A tyrosine in a surface loop was the most distinctive residue of the site, which also included a helix bearing two leucines among charged side chains. The target was the 8-oxo-dGTP diphosphatase of Candidatus Roizmanbacteria, and the binder was an antibody Fv.

Target sequence: MLDKYHIVLAVGAFIVDREKRLLIVKKSPQEKIDGGLWTIPGGKVDPNEPIIDALLRETLEEVNLKIKPVRWIGEDVFESSGYFYHAQHFLCKAYQCNVTLEKNLTDYHWLKKSEVEKFEFPVNIKKRILEIL

Starting design: VH: QVQLVQSGAEVKKPGASVKVSCKASGYTYLHPIMHWVRQAPGQGLEWMGYIFLTSDYAKYHQNFKDRVTMTRDTSISTAYMELSRLRSDDTAVYYCARPGLPDDNTDFFEYWGQGTTVTVSS VL: DIVMSQSPSSLSASVGDRVTITCKSSQSLLYDDLDKNALAWYQQKPGKSPKLLIYWADKLESGVPDRFSGSGSGTDFTLTISSLQPEDFATYYCQQSLTPVTFGQGTKLEIK

Structure prediction before any mutation:
Amino acid sequence: MLDKYHIVLAVGAFIVDREKRLLIVKKSPQEKIDGGLWTIPGGKVDPNEPIIDALLRETLEEVNLKIKPVRWIGEDVFESSGYFYHAQHFLCKAYQCNVTLEKNLTDYHWLKKSEVEKFEFPVNIKKRILEIL
Amino acid sequence: QVQLVQSGAEVKKPGASVKVSCKASGYTYLHPIMHWVRQAPGQGLEWMGYIFLTSDYAKYHQNFKDRVTMTRDTSISTAYMELSRLRSDDTAVYYCARPGLPDDNTDFFEYWGQGTTVTVSS
Amino acid sequence: DIVMSQSPSSLSASVGDRVTITCKSSQSLLYDDLDKNALAWYQQKPGKSPKLLIYWADKLESGVPDRFSGSGSGTDFTLTISSLQPEDFATYYCQQSLTPVTFGQGTKLEIK
Repeated sequence: MLDKYHIVLAVGAFIVDREKRLLIVKKSPQEKIDGGLWTIPGGKVDPNEPIIDALLRETLEEVNLKIKPVRWIGEDVFESSGYFYHAQHFLCKAYQCNVTLEKNLTDYHWLKKSEVEKFEFPVNIKKRILEIL
Repeated sequence: QVQLVQSGAEVKKPGASVKVSCKASGYTYLHPIMHWVRQAPGQGLEWMGYIFLTSDYAKYHQNFKDRVTMTRDTSISTAYMELSRLRSDDTAVYYCARPGLPDDNTDFFEYWGQGTTVTVSS
Repeated sequence: DIVMSQSPSSLSASVGDRVTITCKSSQSLLYDDLDKNALAWYQQKPGKSPKLLIYWADKLESGVPDRFSGSGSGTDFTLTISSLQPEDFATYYCQQSLTPVTFGQGTKLEIK
């Protein structure tokens, strides 16, 4: 049986600078997943696209940053709108800190650990943020 | 050894379009971005944009974004750059160029195609 | 766009001379978190594609003779050829990669 449930591979970039601040972005309220919430850059892996290529592409597309992937942090599995997401999260270093947002993102912030409670995140993302910072 | 081989020279009239191809050969997992750069006669190098070879995401320089389309066909390891509504000042050599390994993830172009001369004359 | 200005536009020199070419950017090219500058140098001979010489401002590309060197940081960069050879007759370009790529206007090196 091929697909009673559709599986989507995704990537997330936990981008940390030298001062140990984490890049977070705010999604447009119109976004299907996590609309209006703060999260990390990321998105779907395209067909035939290696996961690391997707990670590099999503960070260029969404925040205009070149990044160096450092290590795999882990996987989050969740369901949204009938799709089962397998999101692969990576710790990354930024080559630069000058952010330019795509139109589906409304704001960004370089987050310190002391500021985590000031922002609203999806539960799984918040857990990962607290582990890294 | 990595090679980027481009399609042959083109002669076009103003208002026409040109589509240049760039085929990658040799072993490689390289940085997934292919860039396009042109050089008018006696002039310097002008960056036009890039495309991811492993997806359809492309980014164009402002000067070209209304007239350029970059595509790729992964089944034949080939990237394409199409420039429409050609003018005489589009006469140039067009290069594809590619960064090296992803762990030096910057746009330093280790690999270049041989160039494609496009001549636009009335 | 970050503007890249090269100096001089052209020069003539003899075999064996020490040659310097400068490149100035309109804003800093330093990646603070890496302590690296997003700058490259290319050599282009007539009828040929550009060839990468130097990356990260001061790193010599594999296969490039060690008479070539790069230096500088922030906004001011220099390419040096310590002892000019006949095959070094070419045009040289600097390039930034911090933002969408831009090139200097080029420096034509002619051998007397």

Numbering is sequential along each chain, and binder residues are labelled heavy-chain or light-chain. Initially, CDR-H2 lay against the target helix spanning D53 to E61, while CDR-L1 met target R18 and the loop tyrosine, Y95. Every structure and every gain, loss or absence of effect described here was computed rather than measured. Each candidate was built on, and compared with, the best design so far, termed the baseline.

## Heavy-chain I33Q

Heavy-chain I33Q, in CDR-H1, was predicted to be deleterious. The isoleucine had only grazed target L60, and the candidate could not be placed reliably on the target. The loss may have reflected a need for nonpolar support beneath the binding loops, although so marginal a contact could not establish this.

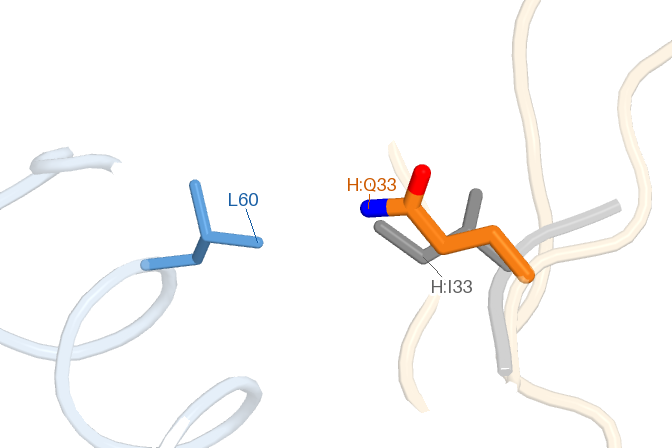
Heavy-chain I33Q near target L60, with the old side chain in gray, the new one in orange and target residues in blue. Dashes in these pictures mark polar contacts in a single prediction; the description keeps to bonds found in a majority of the models.

## Heavy-chain Y50T

The candidate carrying heavy-chain Y50T was predicted to bind far more weakly. This CDR-H2 tyrosine had also just brushed target L60, and no dependable binding geometry emerged with threonine. Direct contact did not explain the size of the effect; the ring possibly braced neighbouring binder residues.

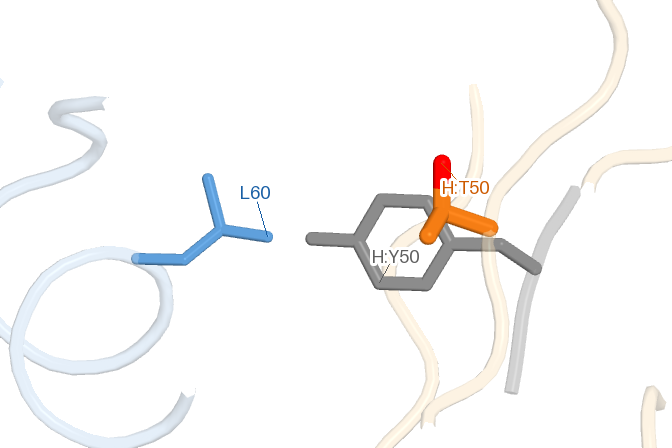
Heavy-chain Y50T beside target L60.

## Heavy-chain Y57Q

With heavy-chain Y57Q, predicted binding was greatly reduced. The CDR-H2 tyrosine had rested against R57 and E61 of the target helix, whereas the glutamine variant's placement was uncertain. An aromatic ring offers a broad face to the aliphatic portions of long charged side chains, which a flexible amide probably could not reproduce.

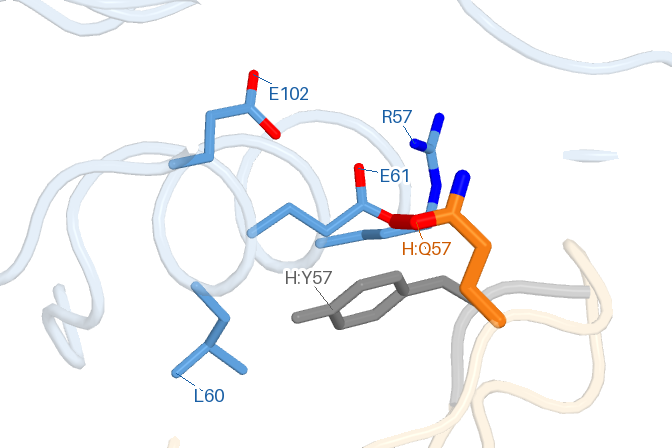
Heavy-chain Y57Q with target R57, L60, E61 and E102.

## Heavy-chain S55R

Heavy-chain S55R scored below the baseline. The serine, in CDR-H2, had made glancing contact with target D46, E49 and R57. Arginine might in principle have paired with either acid, but the complex was not modelled with confidence. Crowding and repulsion from target R57 were both plausible causes.

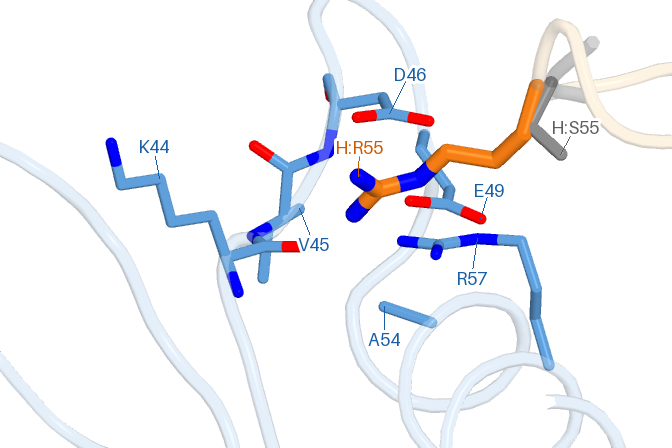
Heavy-chain S55R, laid onto the earlier design's pose, among target residues including D46, E49 and R57.

## Light-chain Y31L

Light-chain Y31L was expected to reduce affinity sharply, leaving the starting design as the baseline. The CDR-L1 tyrosine had lain against target Y95 and Q96, and the leucine variant lacked a well-defined bound arrangement. Hydrophobicity alone therefore seemed a poor substitute for the ring's flat surface, reach and hydroxyl group.

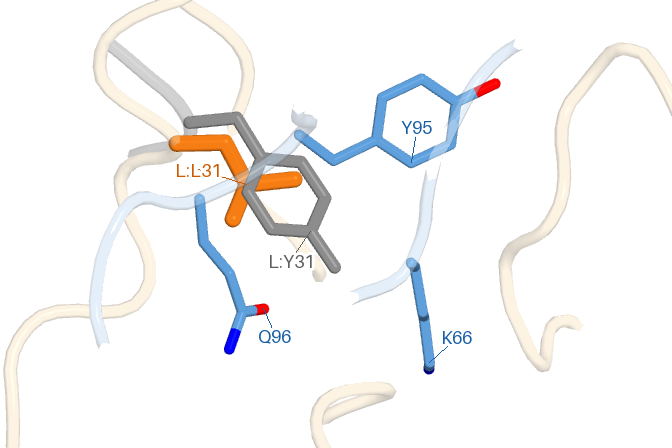
Light-chain Y31L with target K66, Y95 and Q96.

## Light-chain L34I

Light-chain L34I was expected to enhance affinity, and the candidate became the baseline. Both isomers contacted target Y95 from CDR-L1, so the visible differences lay elsewhere. Heavy-chain H31 now met target L56, and light-chain D33 formed a hydrogen bond between its backbone and that of target Y95, while also coming close to the like charge of target D17. The β-branched isoleucine may have shifted the loop into a better overall fit.

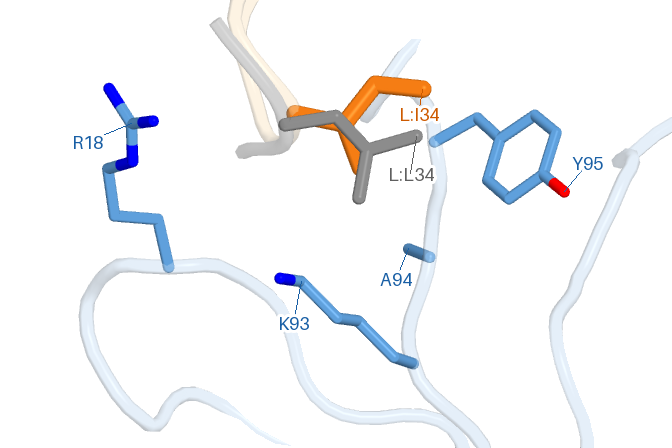
Light-chain L34I with target R18, K93, A94 and Y95.

## Light-chain D33Q

With light-chain D33Q, predicted binding was improved, and the mutation was carried forward. The aspartate had contacted target D17, R18 and Y95 at the price of bringing two carboxylates together. Glutamine preserved those contacts and the existing hydrogen bonds, extended its packing to target A94, Q96 and C97, and added a hydrogen bond from its backbone to target R18. A longer, neutral side chain probably relieved repulsion while filling the space between the two target loops more completely.

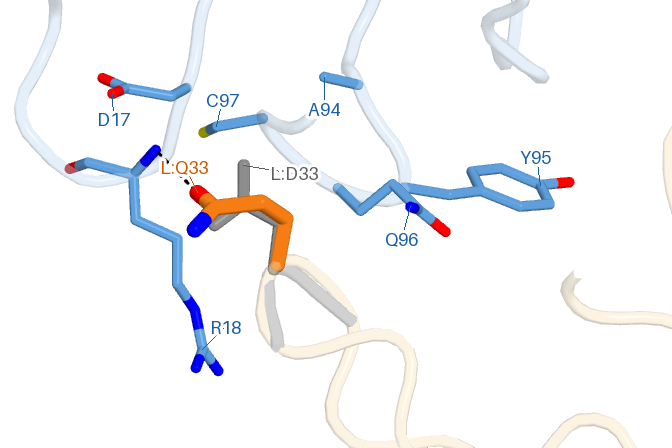
Light-chain D33Q among target D17, R18, A94, Y95, Q96 and C97.

## Heavy-chain E110S

Heavy-chain E110S was predicted to be neutral and was not retained. Neither glutamate nor serine made persistent contact with the target from this CDR-H3 position, consistent with the charge contributing little to the interface.

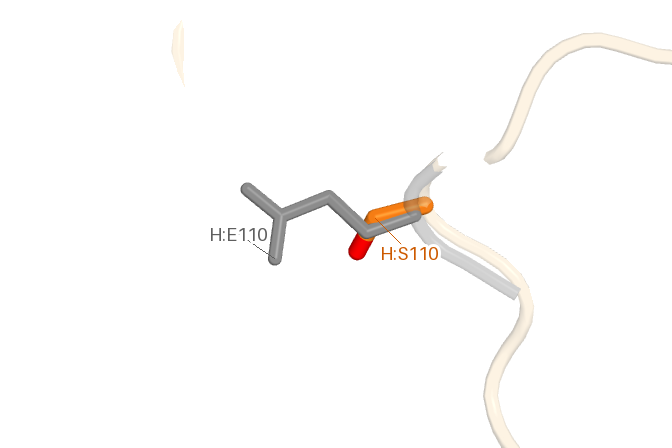
Heavy-chain E110S, with no target residue close enough to be drawn.

## Light-chain D35Y

Light-chain D35Y left predicted binding essentially unchanged, and the baseline kept its aspartate. A salt bridge from CDR-L1 to target R18 gave way to a hydrogen bond and packing against the same arginine. Since arginine pairs well with both carboxylates and aromatic rings, the two arrangements may have been of similar value.

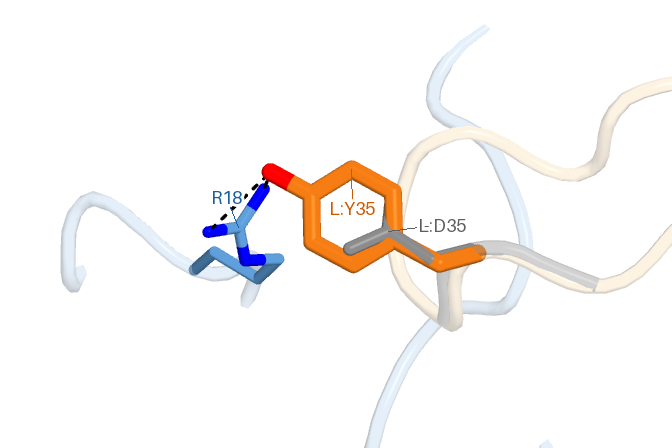
Light-chain D35Y beside target R18.

## Light-chain D32L

The candidate carrying light-chain D32L was predicted to bind more weakly and was set aside. Both residues hydrogen-bonded to target R18 through their backbone, so the contacts did not account for the difference. Aspartate may have better suited the conformation or solvent exposure of this part of CDR-L1.

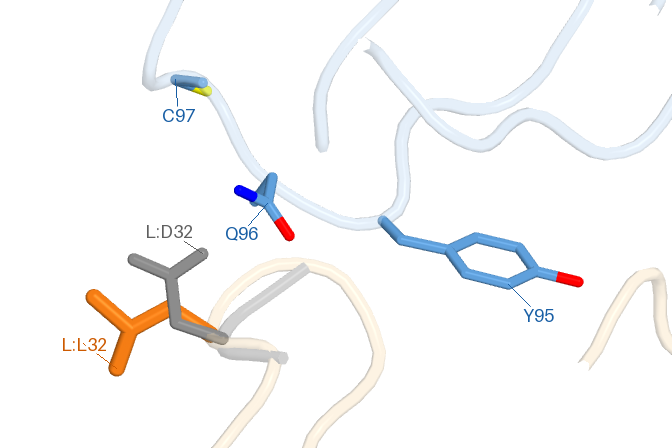
Light-chain D32L with target Y95, Q96 and C97.

## Heavy-chain Y29G

Heavy-chain Y29G scored about level with the baseline and was not adopted. In that baseline, the CDR-H1 tyrosine touched target D53 and hydrogen-bonded to it, whereas glycine made no lasting contact. The interaction apparently added little, perhaps because water could satisfy the same polar groups.

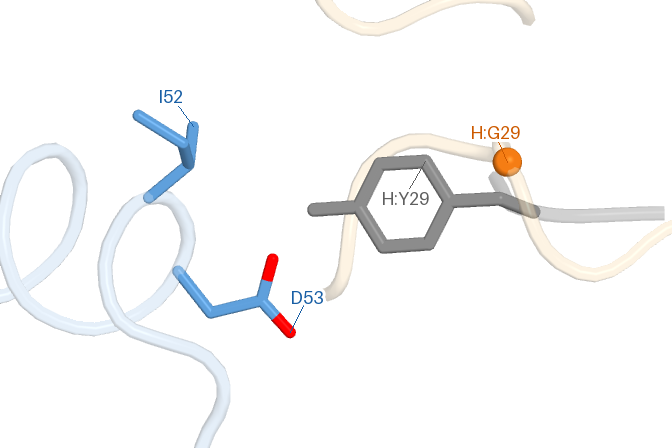
Heavy-chain Y29G near target I52 and D53.

## Heavy-chain F52W

Heavy-chain F52W was expected to have little effect on affinity, and phenylalanine was kept. Either ring lay across target L56, R57 and L60 from CDR-H2, although with tryptophan the contact between heavy-chain H31 and target L56 disappeared. The helix face appeared to tolerate a larger aromatic group, with any benefit possibly offset by that neighbouring loss.

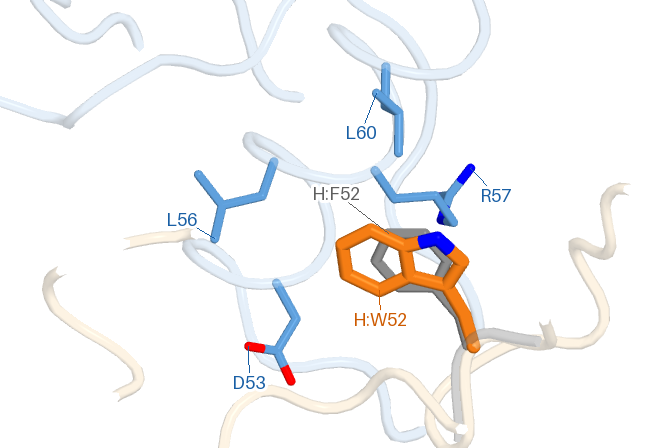
Heavy-chain F52W against target D53, L56, R57 and L60.

## Heavy-chain P99Q and N105F

Together, heavy-chain P99Q and N105F were predicted to be beneficial, and both CDR-H3 mutations entered the baseline. Heavy-chain position 99 had no stable target contact before or after. Heavy-chain N105 had reached target I67 and Y95 in the starting design, but by this stage no longer engaged the target consistently. Phenylalanine nestled against target L60, K66 and Y95, its backbone hydrogen-bonding to the tyrosine, and heavy-chain D104 gained a salt bridge with target K68.

A ring spanning the nonpolar surface between helix and loop was a plausible source of the gain. Removing the proline could also have reshaped CDR-H3, however, and neither mutation was examined alone.

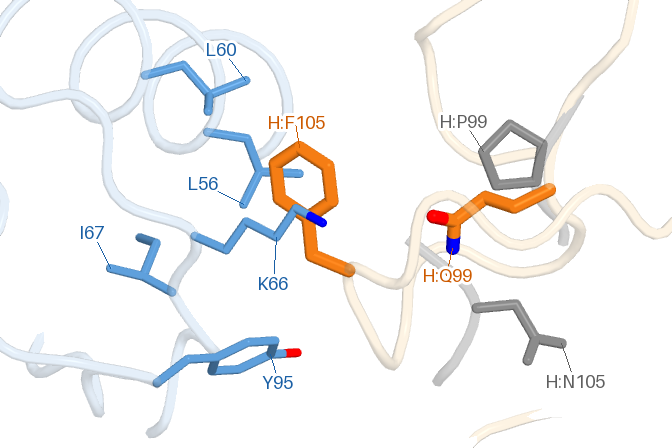
Heavy-chain N105F and P99Q, with the old binder laid onto the new pose, near target L56, L60, K66, I67 and Y95.

## Heavy-chain F52Q

Heavy-chain F52Q was predicted to be strongly deleterious and was discarded. Where phenylalanine had covered target L56, R57 and L60, glutamine reached only the arginine. Taken with the neutral result for tryptophan, this suggested that the position needed a large hydrophobic face over the two leucines.

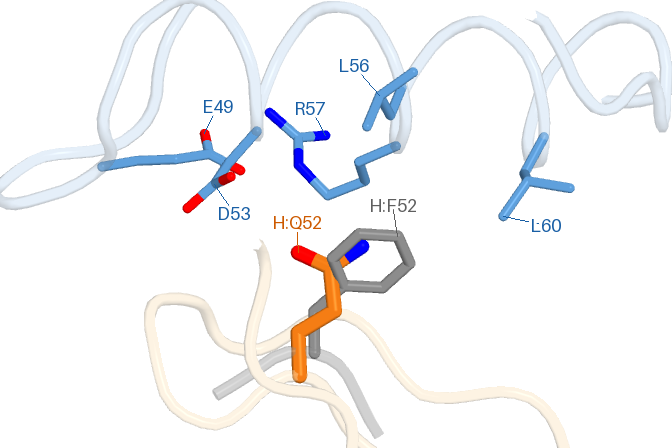
Heavy-chain F52Q with target E49, D53, L56, R57 and L60.

## The resulting design and the preferences of the site

The best design combined light-chain L34I and D33Q with heavy-chain P99Q and N105F. It was predicted to bind far more tightly than the starting design, and its interface was modelled with confidence.

Final design: VH: QVQLVQSGAEVKKPGASVKVSCKASGYTYLHPIMHWVRQAPGQGLEWMGYIFLTSDYAKYHQNFKDRVTMTRDTSISTAYMELSRLRSDDTAVYYCARQGLPDDFTDFFEYWGQGTTVTVSS VL: DIVMSQSPSSLSASVGDRVTITCKSSQSLLYDQIDKNALAWYQQKPGKSPKLLIYWADKLESGVPDRFSGSGSGTDFTLTISSLQPEDFATYYCQQSLTPVTFGQGTKLEIK

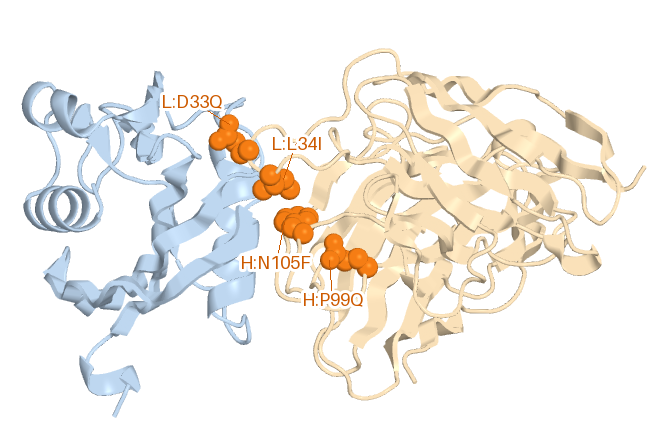
The whole final complex, with the target in pale blue, the binder in pale orange and side chains that differ from the start as orange spheres.

Along the target helix, the predictions favored aromatic side chains: phenylalanine or tryptophan at heavy-chain position 52, over target L56 and L60, and tyrosine at heavy-chain position 57, against target R57 and E61. Heavy-chain F105, favored in combination with heavy-chain Q99, linked that helix to target Y95. Around the latter, the preferred light-chain residues were tyrosine at position 31, neutral glutamine at 33 and isoleucine at 34. Heavy-chain D104 and D107 paired with target K68 and K66, although neither was varied, while target R18 accepted either aspartate or tyrosine at light-chain position 35.

The predictions argued against an acid at light-chain position 33, beside target D17, and against trading the interface rings at heavy-chain 52 and 57 or light-chain 31 for smaller, nonaromatic side chains. They also disfavored arginine at heavy-chain 55 and leucine at light-chain 32, and supported retaining heavy-chain I33 and Y50 despite their minimal contact with the target.